# A minibinder against the copper homeostasis protein cutC homolog

An exposed strand edge poses a double chemical problem: its backbone needs hydrogen-bond partners, and the hydrophobic side chains around it need covering without crowding. Such was the site on this target, the copper homeostasis protein cutC homolog from Sarcopterygii.

Target sequence: MLTGMADSFLMEVCVDSLESAINAERGGAGRIELCSSLLEGGVTPSLGLLQVTKQSVKIPVFVMIRPRGGDFLYTDQEVEVMRADIKLAKANGADGIVFGVLTEDGRVDSELSAELLAESRPLPVTFHRGKLTFKSLFHMKIKSTGLEAASKMSQ

Starting 67-residue minibinder: MRKKRIRLPPMDFQTTDLKEIKKQVKDELRARGIDPDKIPIIATIMLVGNKAEVDVEYLADDDDDDD

A model of the two together, with the target as the first chain:
């Protein structure tokens, strides 16, 4: 959570292990984005990793909800997995949720995003545009009704 | 106001010290005309070897980059 206007600089570190989460906090991180398999772009972490990480750090832990690597074009069954994982992350102490869902043309899937946002409430949500190994310069803009804007990336 | 996210160029660094990464991120933002001391910034960092991959989120005017 951002605090104070004069020095509202939050360092979030993306980690896929307990040791890395502890080290990120020691190094001055203000928030963790927790996943598994970071070298493959990050997927939903195990509940055990979430539970023990929450016991081991004092800074907020946001949980990535991503059922598989690859694209962000999920089937109905994969969306069911995401909904279940959101519920479990909330029940196990997540401080926030990270997800991303796109349409075939690379734009934010606004309808599905609204559904997953509703599932995530009351937790804050950050949009995840996928691993940077996707060579994408997408600039996703989302109305202030609860969805986050995408960032522009230079290659 | 809308939230915007940008990807910074991968950063070389000589240490895993997040204070050094924070300084480099702030310097890069200033070079781009984004004053990290005046607006709220969230920097998400992934450390891969000797490089930092950094995404930055901040609030911007509703009318820029809407094309």
């Amino acid at each position: 959570m951002l605090t104070g206007m004069a020095d509202s600089f939050l360092m979030e570190v993306c980690v896929d292990s307990l040791e890395s989460a502890i080290n990120a906090e020691r190094g001055g991180a203000g928030r963790i984005e927790l996943c598994s398999s970071l070298l493959e772009g990050g997927v939903t972490p195990s509940l055990g990793l979430l539970q023990v990480t929450k016991q081991s750090v004092k800074i907020p832990v946001f949980v990535m909800i991503r059922p598989r690597g690859g694209d962000f074009l999920y089937t109905d069954q994969e969306v069911e997995v995401m909904r279940a994982d959101i519920k479990l992350a909330k029940a196990n102490g997540a401080d926030g949720i990270v997800f991303g869902v796109l349409t075939e043309d690379g734009r934010v899937d606004s309808e599905l995003s609204a559904e997953l946002l509703a599932e995530s409430r009351p937790l804050p949500v950050t949009f995840h545009r996928g691993k940077l190994t996707f060579k994408s310069l997408f600039h996703m803009k989302i109305k202030s009704t609860g969805l986050e804007a995408a960032s522009k990336m230079s290659q | 106001m809308r939230k915007k996210r940008i990807r910074l160029p991968p950063m070389d660094f000589q240490t895993t010290d997040l204070k050094e990464i924070k300084k480099q991120v702030k310097d890069e933002l200033r070079a781009r005309g984004i004053d990290p001391d005046k607006i709220p910034i969230i920097a998400t960092i992934m450390l891969v070897g000797n490089k930092a991959e950094v995404d930055v989120e901040y609030l911007a005017d509703d009318d820029d980059d809407d094309d």

The binder's third strand paired with the target backbone from Ser8 to Cys14, while its first helix covered target Phe9, Met11 and their neighbours. All structures and outcomes here are computed predictions, and none was tested experimentally. Every swap was in the binder, and each mutant was built on the running best, initially the starting design.

1. Methionine in place of Leu18 and isoleucine in place of Val25 were predicted to leave binding about as it was. Met18 kept target Val13, Gly27 and Ala29 but gave up Met11, Ala24 and Gly28, while Ile25 reached target Met11. The loss and gain may have cancelled. The starting design was retained.

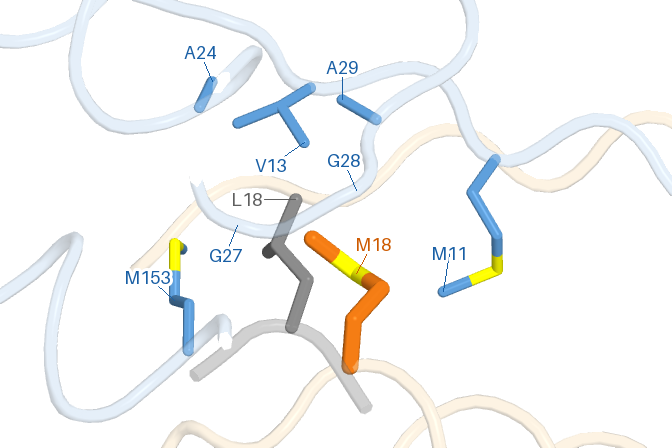
Methionine (orange) in place of Leu18 (gray), with target residues including Met11, Val13 and Ala24 in blue. Here and below, any dashes link polar atoms that lie close in one sampled model; the text counts only contacts that most of the models share.

2. Glutamine in place of Arg2 and phenylalanine in place of Ile41, versus the running best: much weaker predicted binding. Position 2 made no lasting contact in either form. Phe41 kept the backbone bonds to target Ser8 and Leu10 and still touched Phe9, so the contacts did not explain the drop, though the ring's bulk may have strained the pairing.

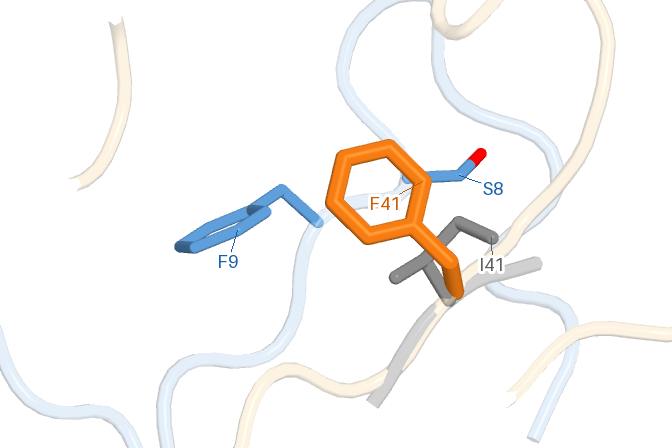
Phenylalanine in place of Ile41, beside target Ser8 and Phe9.

3. This mutant had isoleucine in place of Leu18 and phenylalanine in place of Lys22. Predicted verdict: an impaired binder. Ile18 held only target Ala24 and Gly27, and Phe22 left target Phe9 to take over the rest of leucine's patch. Binder Val25 also left Phe9, suggesting that the helix had moved at the expense of covering that ring.

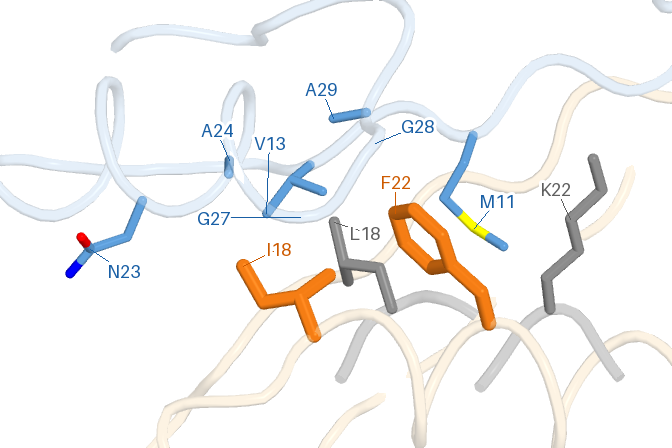
Isoleucine in place of Leu18 and phenylalanine in place of Lys22, near target Met11, Val13 and Gly27.

4. Relative to the running best, glutamate in place of Arg7 and arginine in place of Lys38 made the predicted interaction stronger. Glu7 newly grazed target Gly130, position 38 lost a faint contact with target Met5, and the binder shifted to rest Asp55 on target Lys131. An acid may suit this basic stretch of the target, but neither swap was tried alone. Both were carried forward.

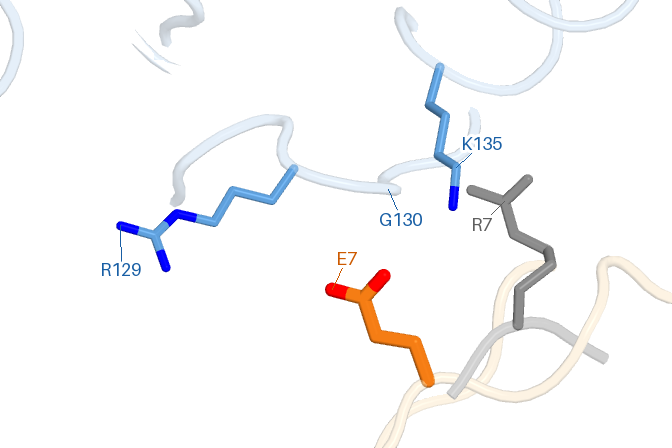
Glutamate in place of Arg7, near target Arg129, Gly130 and Lys135, with the old binder overlaid on the new pose.

5. Glutamate in place of Asp37 and arginine in place of Ile41 were predicted to weaken binding greatly. The mutant could not be placed reliably on the target. Asp37 had only brushed target Ser8, whereas Ile41 had lain in the paired strand against target Phe9, so a long, charged side chain at 41 was the likelier problem.

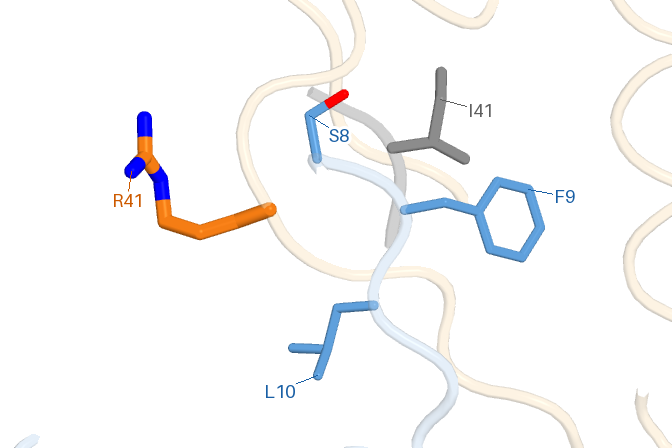
Arginine in place of Ile41, overlaid on the earlier design's pose beside target Ser8, Phe9 and Leu10.

6. Glutamate in place of Ala43 and leucine in place of Ile45, versus the running best: much weaker predicted binding. Both original residues had bonded to the target backbone, with Ala43 against target Phe9 and Ile45 against target Met11 and Val13. No dependable complex emerged. Burying a charge or losing a strand-favouring β-branched residue could each have contributed.

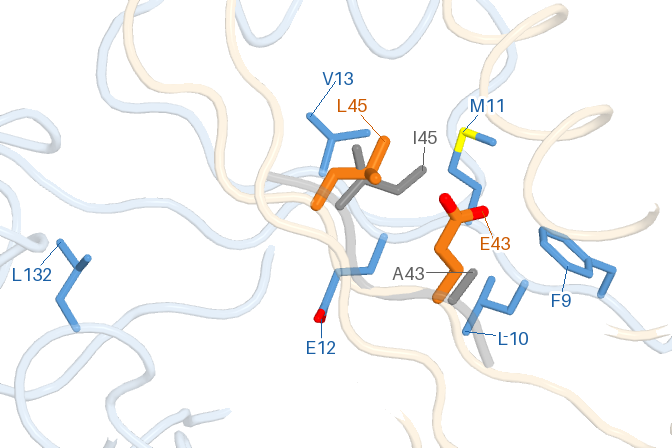
Leucine in place of Ile45 and glutamate in place of Ala43, along target Phe9 to Val13.

7. Next came tyrosine in place of Lys19 and leucine in place of Ile42. Predicted verdict: an impaired binder. Position 19 still only skimmed target Gly27, and Leu42 kept target Leu10 while adding Arg31. However, binder Asp55 left target Lys131, and binder Arg5 came against target Arg129, where like charges may have repelled.

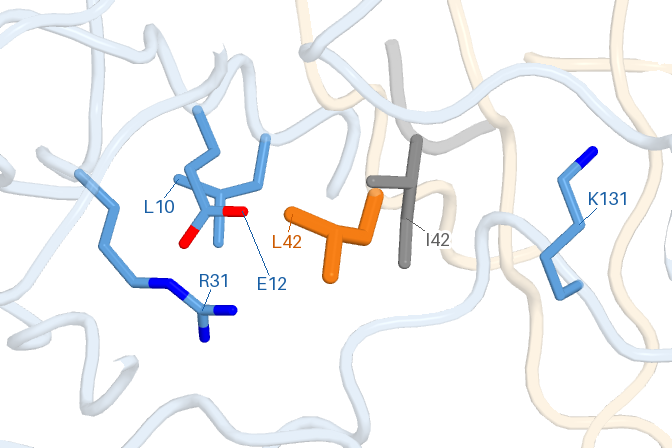
Leucine in place of Ile42, with target Leu10, Glu12 and Arg31.

8. Relative to the running best, alanine in place of Ile41 and methionine in place of Asp55 made the modelled interaction weaker. Ala41 still touched target Phe9 but lost the backbone bond to Ser8, perhaps because alanine supports a strand less well. On the fourth strand, Met55 traded target Lys131 for a marginal contact with Thr133.

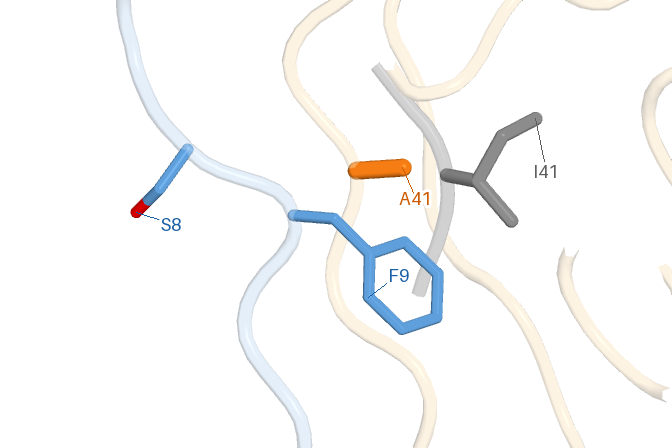
Alanine in place of Ile41, beside target Ser8 and Phe9.

9. Methionine in place of Lys26 and asparagine in place of Ala43 were predicted to weaken binding severely. Both original residues had touched target Phe9, one from the helix and one from the strand, and the mutant's placement was too uncertain to interpret. As in mutant 6, a larger polar group at 43 may not have fitted beside the ring.

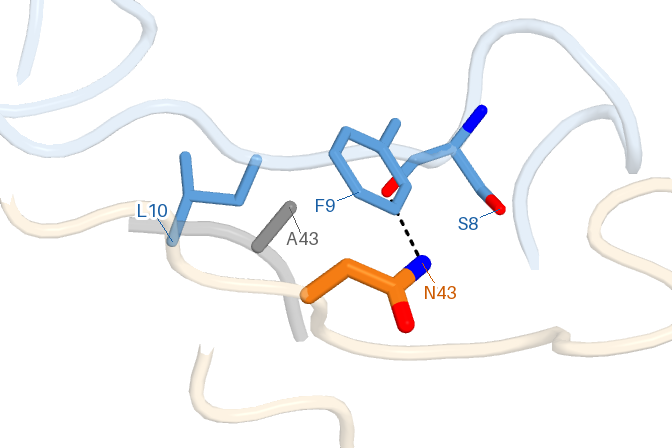
Asparagine in place of Ala43, with target Ser8, Phe9 and Leu10.

10. Glutamine in place of Pro10 and alanine in place of Val54, versus the running best: weaker predicted binding. Neither position, in a loop and the fourth strand respectively, held the target before or after. Yet binder Ile45 lost target Val13 and binder Asp55 lost target Lys131, possibly through changes in the binder's own fold.

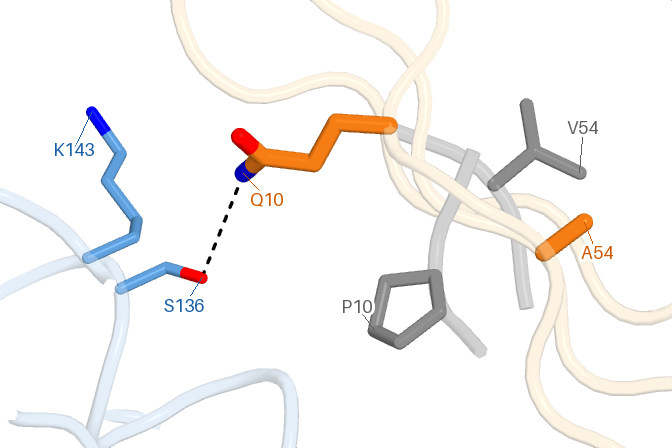
Glutamine in place of Pro10 and alanine in place of Val54, with target Ser136 and Lys143 and the old binder overlaid on the new pose.

11. This mutant carried glycine in place of Lys22 and methionine in place of Glu53. Predicted verdict: an impaired binder. Lys22 had formed a salt bridge with target Asp7 and laid its hydrocarbon stem over Phe9 and Met11. Glycine hardly reached those hydrophobic residues and may also have loosened the helix. Position 53 stayed off the target.

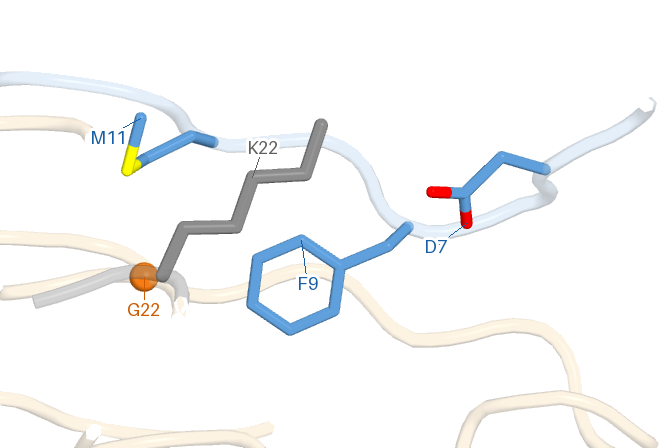
Glycine in place of Lys22, with target Asp7, Phe9 and Met11.

12. Relative to the running best, glutamine in place of Asp37 and leucine in place of Asp55 made the computed interaction weaker. Gln37 lost a light touch on target Ser8, and Leu55 left target Lys131, merely grazing His128. Binder Met46 picked up Lys131, but Lys22 and Ile45 gave up contacts along the target strand, which may have mattered more.

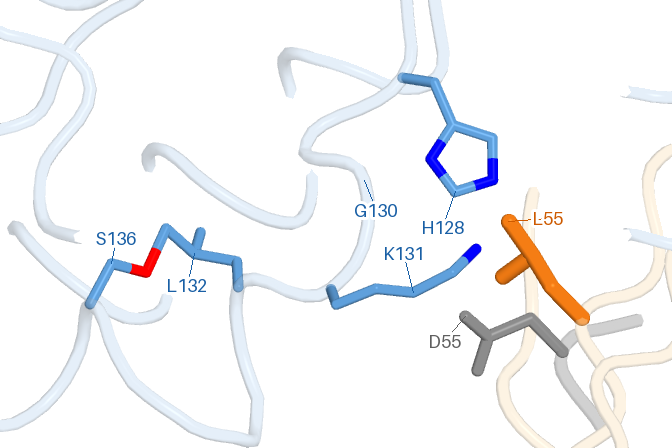
Leucine in place of Asp55, near target His128, Lys131 and Leu132.

13. Aspartate in place of Glu7 and isoleucine in place of Lys22 were predicted to weaken binding sharply. The shorter acid no longer reached target Gly130. Ile22 covered target Phe9 and Met11 but could not form the salt bridge to target Asp7. Binder Ile45 also left target Val13, and binder Asp55 left target Lys131, so several losses probably added up.

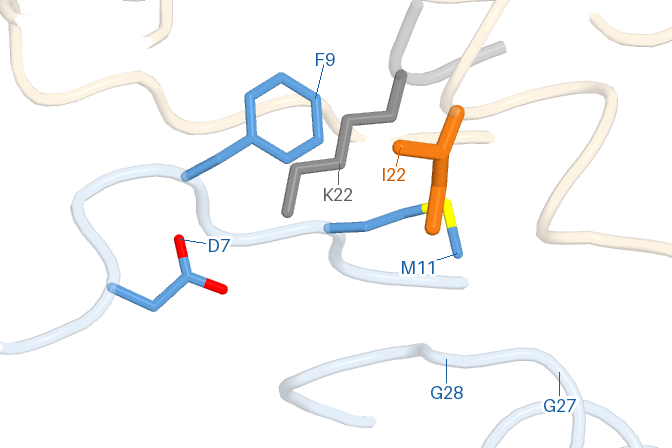
Isoleucine in place of Lys22, with target Asp7, Phe9 and Met11.

14. Tyrosine in place of Ile41 and asparagine in place of Glu53, versus the running best: much weaker predicted binding. No trustworthy arrangement was found. Glu53 had made no stable contact, so the result suggested, as mutant 2 had, that an aromatic ring at 41 sat poorly beside target Phe9.

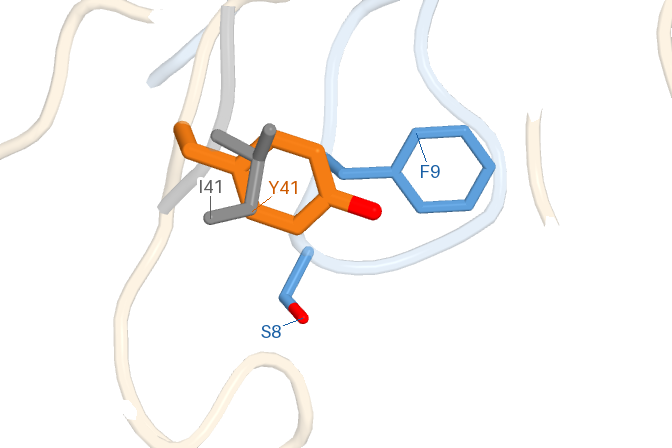
Tyrosine in place of Ile41, beside target Ser8 and Phe9.

15. Here the swaps were isoleucine in place of Leu18 and lysine in place of Glu57. Predicted verdict: an impaired binder. Isoleucine, which branches nearer the backbone, lost target Met11 and Ala29. The charge reversal on the fourth strand removed a salt bridge to target Lys131. Either loss could account for the decline.

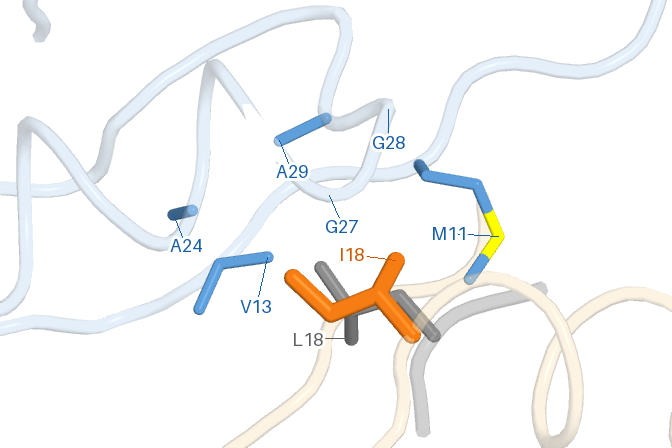
Isoleucine in place of Leu18, facing target Met11, Val13, Ala24 and Ala29.

16. Relative to the running best, lysine in place of Leu18 and arginine in place of Glu57 made the predicted interaction weaker. Lys18 kept most of leucine's contacts but brought a charge onto a nonpolar patch. Position 57 exchanged its salt bridge with target Lys131 for one with Glu12, close to the target's positive Arg31. Both new charges were plausibly costly.

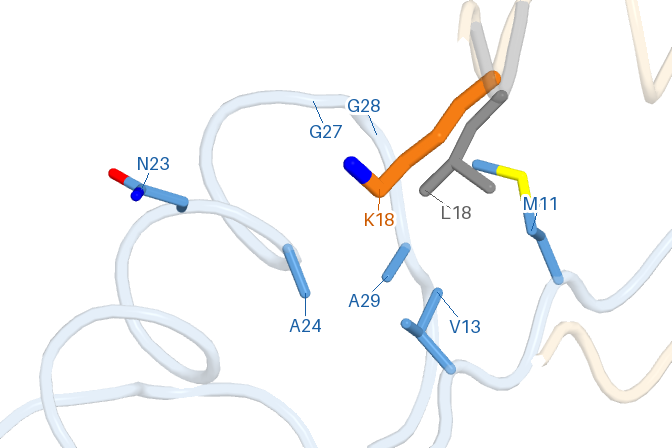
Lysine in place of Leu18, facing target Met11, Val13, Ala24 and Gly27.

17. Valine in place of both Ile41 and Ile45 was predicted to strengthen binding. The valines preserved the backbone pairing and the contacts with target Phe9, Met11 and Val13. Binder Glu7 gained a salt bridge to target Arg129 and binder Lys19 settled on target Gly27, although binder Lys22 released target Asp7 and Met11. Smaller side chains that remained β-branched may have let the binder seat better. This became the running best.

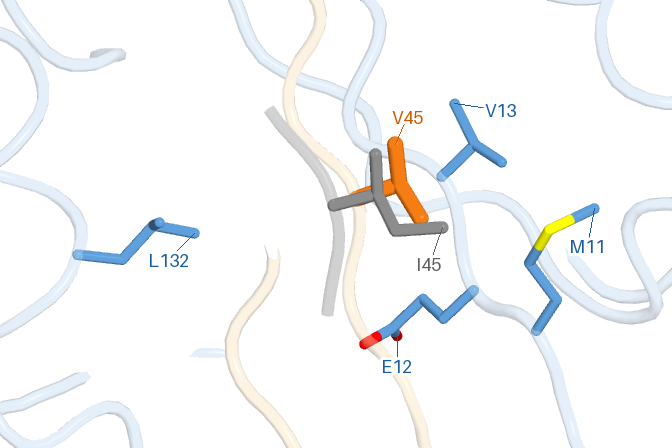
Valine in place of Ile45, with target Met11, Glu12, Val13 and Leu132.

18. Glutamine in place of Lys22 and arginine in place of Met46, versus the running best: much weaker predicted binding. Gln22 kept target Phe9 and added Met11. Met46, on the third strand, had lain against target Leu38 and Leu132; arginine left Leu38 for Cys14 and a salt bridge with Glu33. That apparently did not repay the losses, which included binder Glu7's bridge to target Arg129.

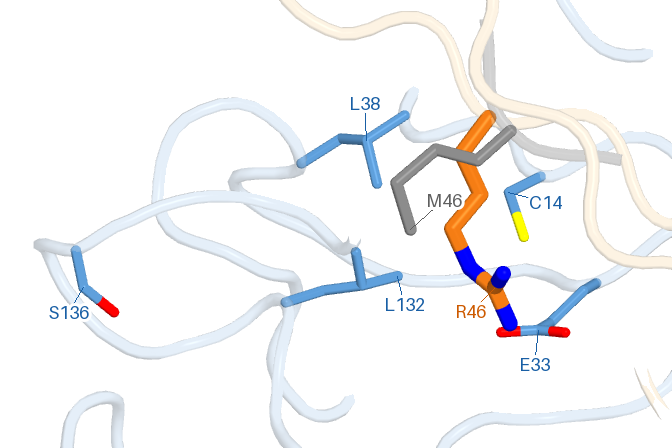
Arginine in place of Met46, among target Cys14, Glu33, Leu38 and Leu132.

19. This mutant combined isoleucine in place of Val25 with arginine in place of Met46. Predicted verdict: a severely impaired binder. Ile25 stayed on target Phe9, while Arg46 abandoned target Leu38 and Leu132 for Cys14 and Lys131. Ile25 had been tolerated in mutant 1, so the arginine shared with mutant 18 was the likelier cause.

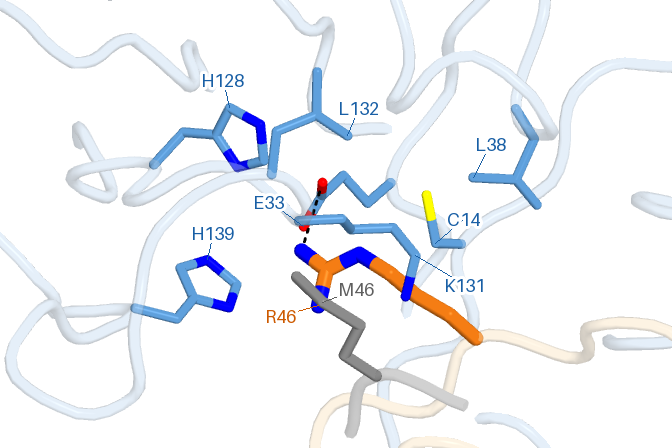
Arginine in place of Met46, among target Cys14, Leu38, Lys131 and Leu132.

The best design overall was mutant 17, predicted to bind far better than the start. It carried glutamate in place of Arg7, arginine in place of Lys38, and valine in place of both Ile41 and Ile45.

Final sequence: MRKKRIELPPMDFQTTDLKEIKKQVKDELRARGIDPDRIPVIATVMLVGNKAEVDVEYLADDDDDDD

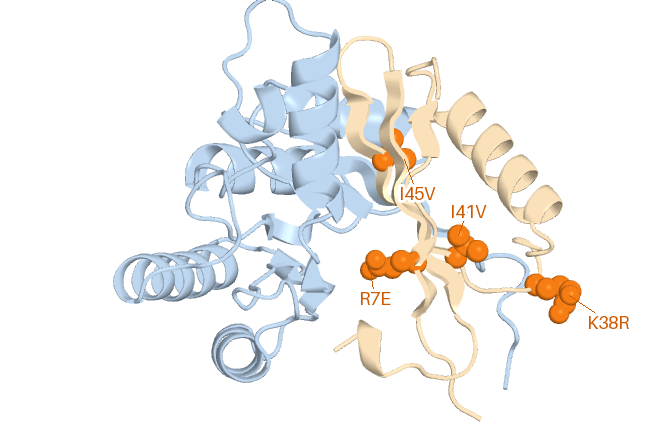
The whole final complex, with the target pale blue, the binder pale orange and the side chains that differ from the start as orange spheres.

## What the target wants from a binder

Swaps always came in pairs, so preferences at single positions are inferences. The predictions favoured a strand that paired with target Ser8 to Cys14 through binder positions 41, 43 and 45, using compact nonpolar side chains: valine, alanine and valine. Between them, Ile42 covered target Leu10 and Thr44 hydrogen-bonded to target Glu12.

Around that strand, they favoured hydrophobic cover. Binder Leu18 lay on target Met11, Val13 and Ala24, and binder Met46 on target Leu38 and Leu132, while binder Lys22, Val25 and Lys26 surrounded target Phe9. At the rim, the favoured design had glutamate at 7, facing target Arg129, and kept its acids at 53, 55 and 57.

The predictions argued most strongly against aromatic or long charged residues at 41, larger polar residues at 43, and arginine at 46. Mutants with alanine at 41, isoleucine or lysine at 18, or any of the replacements tried for Lys22 also fared worse.